Target, a DUF1488 domain-containing protein from an Alphaproteobacteria bacterium: MPLTGTGGIGLPNDRRRAIGFWMTNKTRPIEPVRVFVTYEALWQLDPTHPQDVPAAIGIFDANRTKIEAAASKKFDAEGHDEGTYDGRSILIVRSQDIP

Starting antibody Fv, heavy chain (VH) then light chain (VL): VH: EVQLVESGGGLVQPGGSLRLSCAASGFTISSYWIHWVRQAPGKGLEWVARIDTPEGDIRYADSVKGRFTISADTSKNTAYLQMNSLRAEDTAVYYCARGIDDFRDLGNFFAYWGQGTLVTVSS VL: DIQMTQSPSSLSASVGDRVTITCRASQDIRIDKKNVLAWYQQKPGKAPKLLIYWADTLQSGVPSRFSGSGSGTDFTLTISSLQPEDFATYYCQQGYYGPLTFGQGTKVEIK

Computed backbone of the complex, before any changes:
């Protein structure tokens, strides 16, 4: 089942070097998944390849729909990654996952 | 009922050390960001540090980096602030604080505060 | 660090007055189009109390005479009809990225 966006805020997580946000798996029961899009993946979307976290925040805001589509496609093909966040499944979105 | 209780404040000489505790009840600290915020006598609020216990994501104010260490012991449901190389300007009431109940995404908005513990750094 | 500047530093007003306090951030404090700004009230000898988060969202249990507005760098706290219990110091606080910072505070005194 594809993931769908929740509209929840994307927050930087420096330990994971990623912006985290929620998506939902519309199974029965409905299950939230914490998606982490890496800073590296975000910086690669900008032709200047910035390396600061404020830039990653702005790039996420500008590209959220594309990032959510990539997350949904990855989840549908591969399922969730190992590990948890707040007791929930996670999915890591890297540069290679975003067309 | 959500409660935060600070302890460990007192009088200490410059260059000394002190460890503050923030005992939590009514919630599990591993599910929330815990912050320390201080207020010098007659002055405004100054954020000091934050910990996200399960993620290990820790942030400090520049004024305390390298001198203060925030930590937590989830088995005791308690956060700590280890303060080393104390200076006169560290004299303040120290509060621990937590974000809003239902959302970790609201972790930087301090809905719950302890009563504060006074730290006085004086010769 | 993001500097938060409040104006005025203090004011005197009468019960029933409309009071406004401004807060300016040294840079845009939006994440995902949301303003990461809170307002707090603090009475002498007490811990601060959260009034407003997301710049304009009223915290549960806070009287509706309190409201917040603004976006990006410029924000306002409004008390529509000042009550005797509103005598306090008010702080804005940003939670964007990096160290969190508070404004210097605004002391509201009742004439």
């Amino acid at each position: 089942m594809p993931l769908t966006g929740t509209g929840g805020i994307g927050l930087p997580n420096d330990r994971r070097r990623a912006i985290g946000f929620w998506m939902t798996n519309k199974t029965r029961p409905i299950e939230p998944v914490r998606v982490f899009v890496t800073y590296e993946a975000l910086w690669q979307l900008d032709p200047t390849h910035p390396q600061d976290v404020p830039a990653a925040i702005g790039i996420f805001d500008a590209n959220r729909t594309k990032i959510e589509a990539a997350a949904s496609k990855k989840f549908d093909a591969e399922g969730h990654d190992e590990g948890t966040y707040d007791g929930r499944s996670i999915l890591i979105v890297r540069s290679q996952d975003i067309p | 009922e959500v409660q935060l209780v600070e302890s460990g404040g007192g009088l200490v000489q410059p260059g000394g050390s002190l460890r503050l505790s923030c005992a939590a009840s009514g919630f599990t600290i591993s599910s929330y960001w815990i912050h320390w915020v201080r207020q010098a006598p007659g002055k405004g609020l100054e954020w000091v540090a934050r910990i996200d216990t399960p993620e290990g994501d820790i942030r400090y104010a520049d004024s305390v980096k390298g001198r203060f260490t925030i930590s937590a012991d989830t088995s005791k449901n308690t956060a700590y602030l280890q303060m080393n190389s104390l200076r006169a300007e560290d004299t303040a009431v120290y509060y621990c604080a937590r974000g809003i109940d239902d959302f970790r995404d609201l972790g930087n908005f301090f809905a719950y505060w302890g009563q504060g513990t006074l730290v006085t750094v004086s010769s | 660090d993001i500097q938060m500047t409040q104006s005025p530093s203090s004011l005197s007003a009468s019960v029933g007055d409309r009071v406004t306090i401004t807060c300016r951030a040294s840079q845009d404090i939006r994440i995902d189009k949301k303003n990461v700004l809170a307002w707090y009230q603090q009475k002498p000898g007490k811990a601060p109390k959260l009034l407003i988060y997301w710049a304009d969202t009223l915290q549960s249990g806070v009287p509706s005479r309190f409201s917040g507005s603004g976006s990006g760098t410029d924000f306002t706290l409004t008390i529509s009809s000042l009550q005797p219990e509103d005598f306090a110091t008010y702080y804005c606080q940003q939670g964007y990225y990096g160290p969190l910072t508070f404004g210097q505070g605004t002391k509201v005194e009742i004439k």

The site on the target combined a strand (Leu11, Pro12, Asn13), a helix face (Val53, Pro54, Ile57, Asp61, Arg64) and loops carrying charges of both signs (Asp14, Arg15, Arg16, Asp86, Arg88) beside Tyr85. In the starting model, the heavy chain lay over the strand and the charged loops, while the light chain covered the helix and Ile9. Residue numbers count straight along each chain as shown.

All structures here were modelled, and the effect of each mutation was judged from a structure prediction model's interface score, not measured. Each round changed the parent, meaning the best design so far.

### Round 1: heavy-chain E55N, light-chain R30V

Heavy-chain Glu55, in CDR-H2, formed a salt bridge with target Arg16, hydrogen-bonded to Arg15 through its backbone and lay against Tyr85. Light-chain Arg30, in CDR-L1, made only slight contact with Ile57. The pair was inferior to the parent by the score, so the starting design stayed the parent. The model gave no reliable placement for either new residue. A likely factor is that Asn carries no charge and could not replace the salt bridge to Arg16, though the two mutations were not separated.

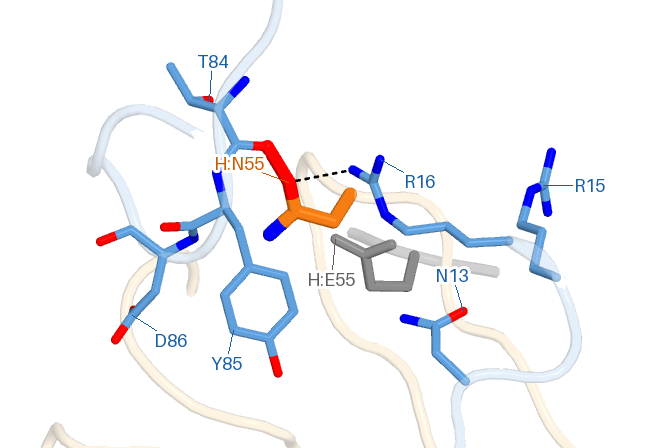
Close-up of heavy-chain E55N, with the old side chain in gray, the new one in orange and target residues, including Arg15, Arg16 and Tyr85, in blue. Each close-up shows one of several predicted models, with close polar atoms joined by dashes; the text counts only contacts that most of the models share.

### Round 2: heavy-chain D57S/R104L

Both residues sat at the edge of the contact: Asp57 (CDR-H2) near Asn13, Asp14 and Arg15, and Arg104 (CDR-H3) near Tyr85 and Asp86. Predicted affinity was essentially unchanged, and the parent was kept. Ser57 touched only Arg15, and lightly. Leu104 settled on Gly7 and Gly8, with a backbone-to-backbone hydrogen bond to Ile9. Heavy-chain Ser31, Asp52 and Phe103 also gained hydrogen bonds, to Asp86, Tyr85 and Thr6. These gains may have offset the lost charges.

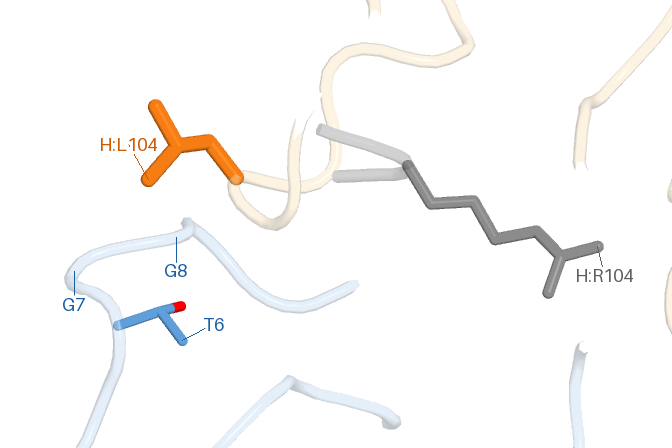
Close-up of heavy-chain R104L, the old binder laid onto the new pose, with target Thr6, Gly7 and Gly8.

### Round 3: heavy-chain S31R, light-chain Y96A

Heavy-chain Ser31, in CDR-H1, barely reached target Asp86. Light-chain Tyr96, in CDR-L3, rested on Ile57. The double mutation was expected to reduce affinity, and the parent did not change. Neither new residue was placed with confidence. Ala is far smaller than Tyr and could not cover Ile57 as well, which may have contributed; the effect of Arg31 cannot be read separately.

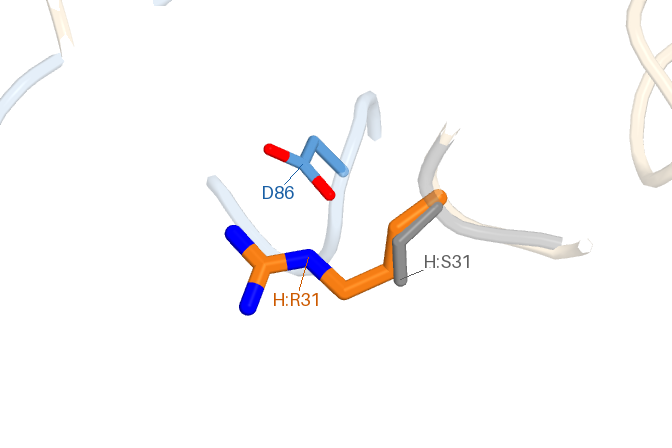
Close-up of heavy-chain S31R, the variant laid onto the earlier design's pose, with target Asp86.

### Round 4: heavy-chain S31T/W33F

Ser31 was still the light neighbor of Asp86, and Trp33, also in CDR-H1, had no steady contact with the target. With both changed, the modelled interface improved by a large margin, and this design became the parent. Thr31 now lay against Asp86 and Phe33 against Leu11. Heavy-chain Asp52 also gained a hydrogen bond and packing with Tyr85, and Asp57 closed on Asn13. One plausible reason is the nonpolar match between Phe33 and Leu11, but the two mutations share the credit.

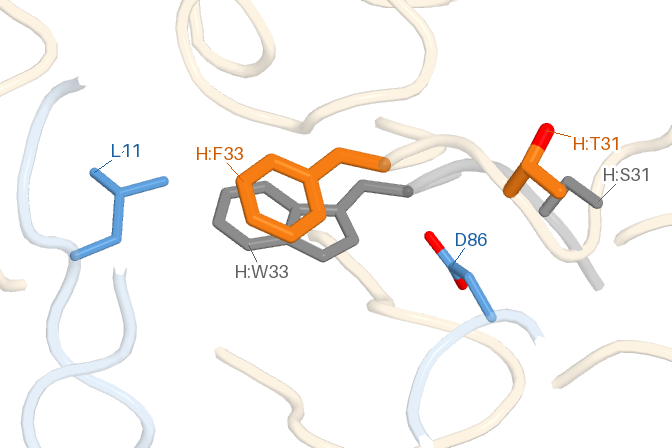
Close-up of heavy-chain S31T/W33F, with target Leu11 and Asp86.

### Round 5: heavy-chain T31V/F103L

Thr31 packed against Asp86. Phe103, in CDR-H3, lay on target Trp22 and hydrogen-bonded to it through its backbone. The score barely separated this variant from the parent, which was retained. Val31 and Leu103 kept those same contacts, and light-chain Asp32 added a hydrogen bond to the backbone of Gly10. Both replacements were still nonpolar enough, and large enough, to pack, which probably explains the tie.

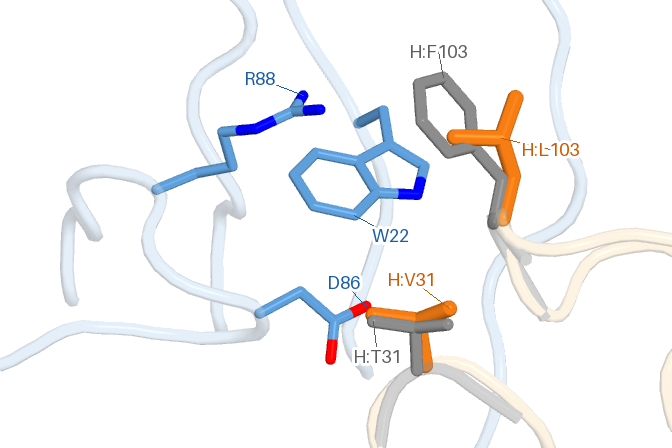
Close-up of heavy-chain T31V/F103L, with target Trp22, Asp86 and Arg88.

### Round 6: light-chain I31L/Y97R

Light-chain Ile31, in CDR-L1, touched Ile9 and Ile57. Tyr97, in CDR-L3, covered Pro12, Asp14, Val53, Pro54 and Ile57, with a hydrogen bond to Asp14. Predicted affinity fell steeply, and the parent stayed. The model was unsure where either new side chain went. Arg lacks Tyr's aromatic ring and brings a charge to a largely nonpolar patch, a probable problem, although I31L changed at the same time.

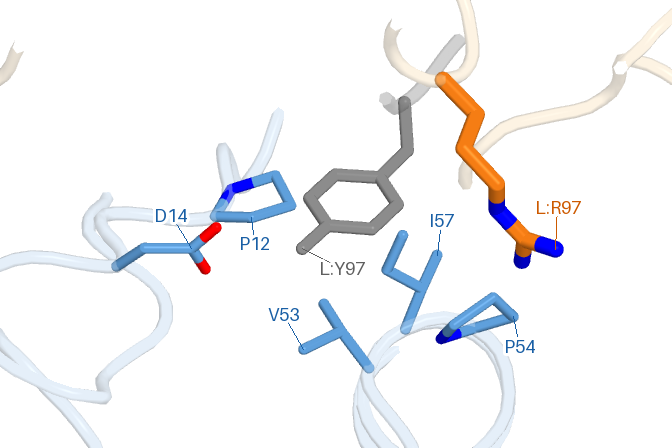
Close-up of light-chain Y97R, the variant laid onto the earlier design's pose, with target Pro12, Asp14, Val53, Pro54 and Ile57.

### Round 7: heavy-chain F33Y/D52S

Phe33 packed on Leu11, and Asp52 (CDR-H2) both hydrogen-bonded to and packed on Tyr85. This pair was far inferior by the score, leaving the parent in place. Neither replacement had a dependable position in the model. Tyr puts a polar hydroxyl on a ring that had faced a leucine, which may have hurt, but the loss of Asp52 could equally be responsible.

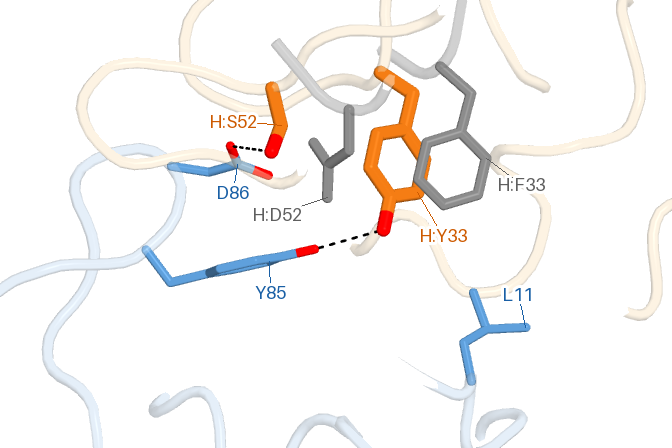
Close-up of heavy-chain F33Y/D52S, with target Leu11, Tyr85 and Asp86.

### Round 8: heavy-chain E55D

In the parent, Glu55 held its salt bridge with Arg16, packed on Arg16 and Tyr85, and made a backbone hydrogen bond to Arg15. Shortening it to Asp, with nothing else altered, was expected to enhance affinity, and the variant became the parent. Asp55 kept the salt bridge and the packing, and exchanged the Arg15 hydrogen bond for one to Asn13. Heavy-chain Pro54 also came to rest on Tyr85 and Asp86. The shorter acid probably suited this spot because it kept the charge while allowing these added contacts.

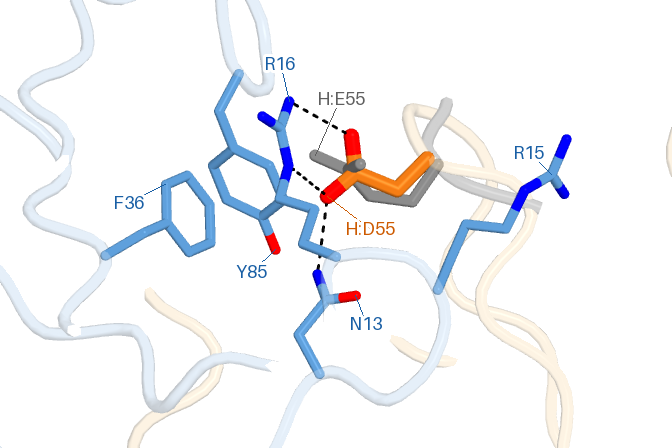
Close-up of heavy-chain E55D, with target Asn13, Arg15, Arg16, Phe36 and Tyr85.

### Round 9: light-chain Y97R

Here the Tyr97 mutation was tested alone, against the same contacts with Pro12, Asp14, Val53, Pro54 and Ile57. The modelled interface deteriorated badly, and the parent was unchanged. Arg97 again had no trustworthy placement. This round showed that Y97R is enough by itself for a large predicted loss, most likely because a charged, non-aromatic chain is a poor substitute on that nonpolar surface.

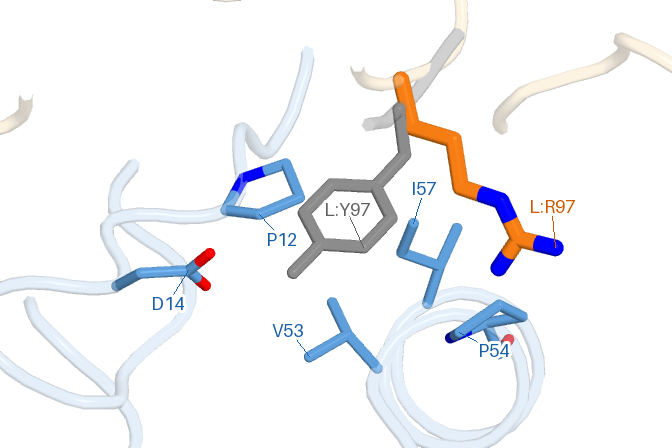
Close-up of light-chain Y97R, the variant laid onto the earlier design's pose, with target Pro12, Asp14, Val53, Pro54 and Ile57.

### Round 10: heavy-chain F103P, light-chain Y97H

Heavy-chain Phe103 sat on Trp22 with its backbone hydrogen bond, and light-chain Tyr97 held its patch of strand and helix. The double mutant was much worse than the parent by the score and was dropped. Neither new residue was confidently positioned. His is aromatic but smaller and more polar than Tyr, so it may cover the patch less well; how much Pro103 added is unknown.

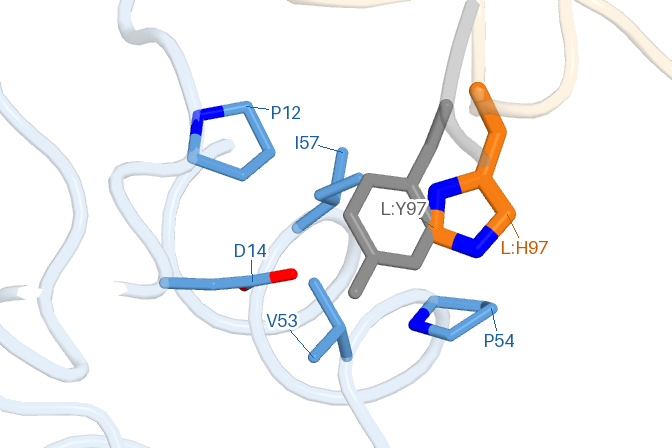
Close-up of light-chain Y97H, the variant laid onto the earlier design's pose, with target Pro12, Asp14, Val53, Pro54 and Ile57.

### Round 11: heavy-chain F103Y/D105S

Phe103 had the Trp22 contacts already described, and Asp105, also in CDR-H3, packed on Gly8 and Ile9. Predicted affinity dropped sharply, so the parent held. Tyr103 still lay on Trp22 but without the backbone hydrogen bond, and Ser105 only grazed Gly8, Ile9 and Leu11. Ser is smaller than Asp, which may account for the looser contact there. The round does not show which mutation cost more.

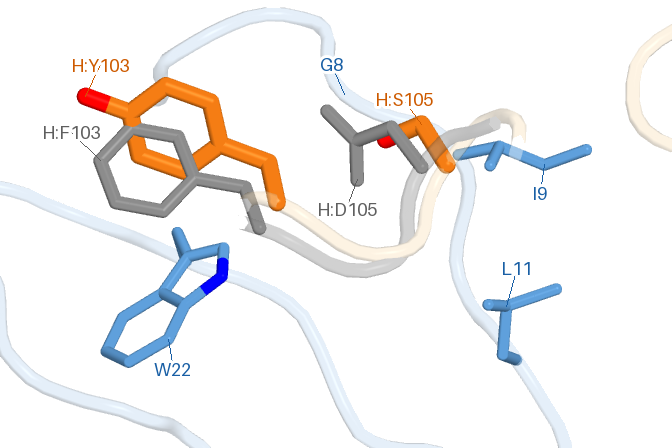
Close-up of heavy-chain F103Y/D105S, with target Gly8, Ile9, Leu11 and Trp22.

### Round 12: heavy-chain T31K, light-chain V36M

Heavy-chain Thr31 packed on Asp86, and light-chain Val36, in CDR-L1, only brushed Ile9. Together the mutations were superior to the parent by the score, and the double mutant took its place. Lys31 kept the packing and added a salt bridge with Asp86, despite sitting near the like-charged Arg88. Met36 now packed on Ile9, while light-chain Trp54 let go of it. Opposite charge at Asp86 and a longer nonpolar chain at Ile9 are both reasonable explanations, and neither was isolated.

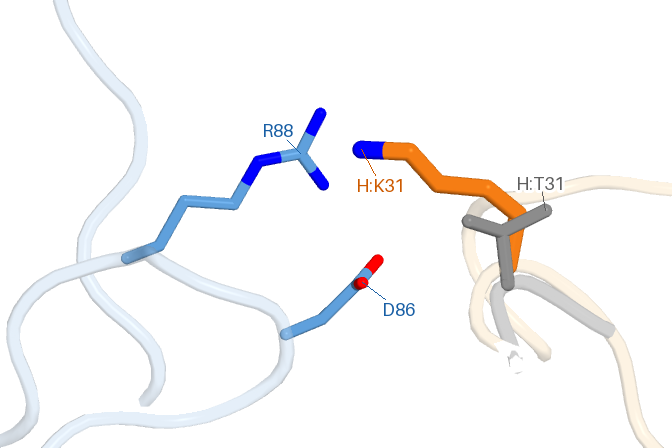
Close-up of heavy-chain T31K, with target Asp86 and Arg88.

### Round 13: heavy-chain F103V, light-chain D32Y

Phe103 was unchanged in its role at Trp22. Light-chain Asp32, in CDR-L1, formed a salt bridge with Arg64 and a backbone hydrogen bond to Asp61, close to that residue's like charge. The pair was expected to reduce affinity, and the parent remained. Val103 kept the backbone hydrogen bond but lost the packing on Trp22. Tyr32 packed on Ile9, Asp61 and Arg64, yet, being uncharged, could not keep the salt bridge, a possible cause. Heavy-chain Asp55 gained a salt bridge with Arg15, while Pro54 lost Tyr85 and Asp57 lost Arg15.

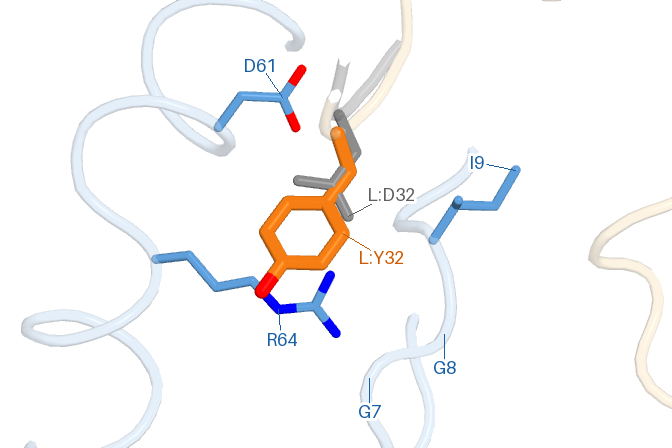
Close-up of light-chain D32Y, with target Gly7, Gly8, Ile9, Asp61 and Arg64.

### Round 14: heavy-chain K31T/F103L

Lys31 had its salt bridge and packing with Asp86, and Phe103 its place on Trp22. The result was a near tie, and the parent was kept. Thr31 still packed on Asp86 without the salt bridge, and Leu103 preserved both Trp22 contacts. The Lys31 salt bridge may therefore add little, perhaps because Arg88 repels the lysine.

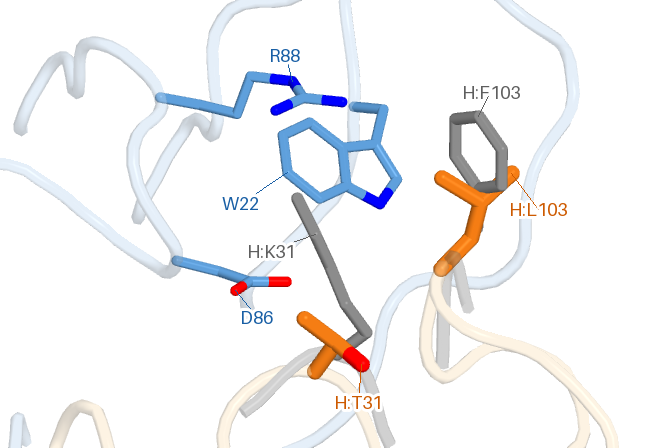
Close-up of heavy-chain K31T/F103L, with target Trp22, Asp86 and Arg88.

### Round 15: heavy-chain D52Y/D105T

Asp52 hydrogen-bonded to and packed on Tyr85, and Asp105 packed on Gly8 and Ile9. The modelled interface was far weaker than the parent's, which stood. Tyr52 still packed on Tyr85 but lost the hydrogen bond, and Thr105 kept Ile9 but not Gly8. Heavy-chain Pro54 left Tyr85 and Asp86, and Asp57 left Asn13. The lost hydrogen bond may have mattered, but the contacts do not divide the damage between the two sites.

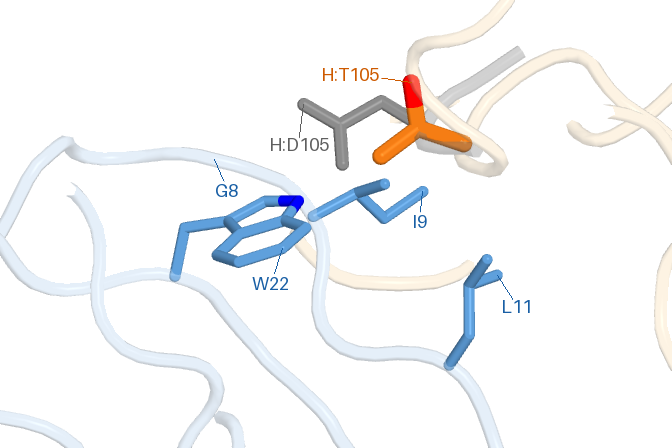
Close-up of heavy-chain D105T, with target Gly8, Ile9, Leu11 and Trp22.

### The best design

The overall best was the round 12 design, carrying heavy-chain S31K/W33F/E55D and light-chain V36M. It was predicted to be far better than the start.

Final antibody Fv, heavy chain then light chain: VH: EVQLVESGGGLVQPGGSLRLSCAASGFTISKYFIHWVRQAPGKGLEWVARIDTPDGDIRYADSVKGRFTISADTSKNTAYLQMNSLRAEDTAVYYCARGIDDFRDLGNFFAYWGQGTLVTVSS VL: DIQMTQSPSSLSASVGDRVTITCRASQDIRIDKKNMLAWYQQKPGKAPKLLIYWADTLQSGVPSRFSGSGSGTDFTLTISSLQPEDFATYYCQQGYYGPLTFGQGTKVEIK

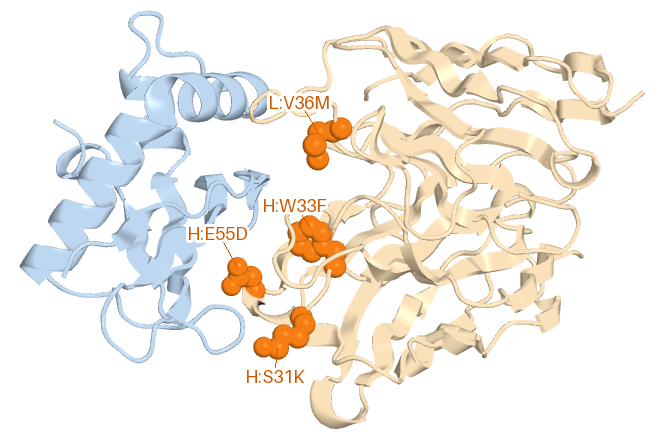
The whole final complex, target in pale blue and binder in pale orange, with side chains that differ from the start shown as orange spheres.

### What this target wants from a binder

The clearest lessons come from the two mutations tested alone. The predictions favor Tyr at light-chain 97, over Pro12, Val53, Pro54 and Ile57 and bonded to Asp14; Arg there should be avoided, and His looked poor in combination. They also favor a short acid at heavy-chain 55, facing Arg16: Asp beat Glu, while uncharged Asn fared worse alongside another change.

The rest is less certain because mutations came in pairs. Heavy-chain 33 appears to want a nonpolar aromatic, Phe, against Leu11. Asp is the safer choice at heavy-chain 52, by Tyr85, and at 105, by Gly8 and Ile9, since every variant containing a replacement at either site scored far worse. Heavy-chain 103 tolerated Phe or Leu on Trp22, whereas variants with Val, Pro or Tyr lost ground. Heavy-chain 31 was forgiving: Thr, Val and Lys all packed on Asp86, and the charge of Lys was not clearly needed. On the light chain, Asp32 facing Arg64, Tyr96 on Ile57 and a longer nonpolar residue such as Met36 near Ile9 are reasonable choices, none proven individually.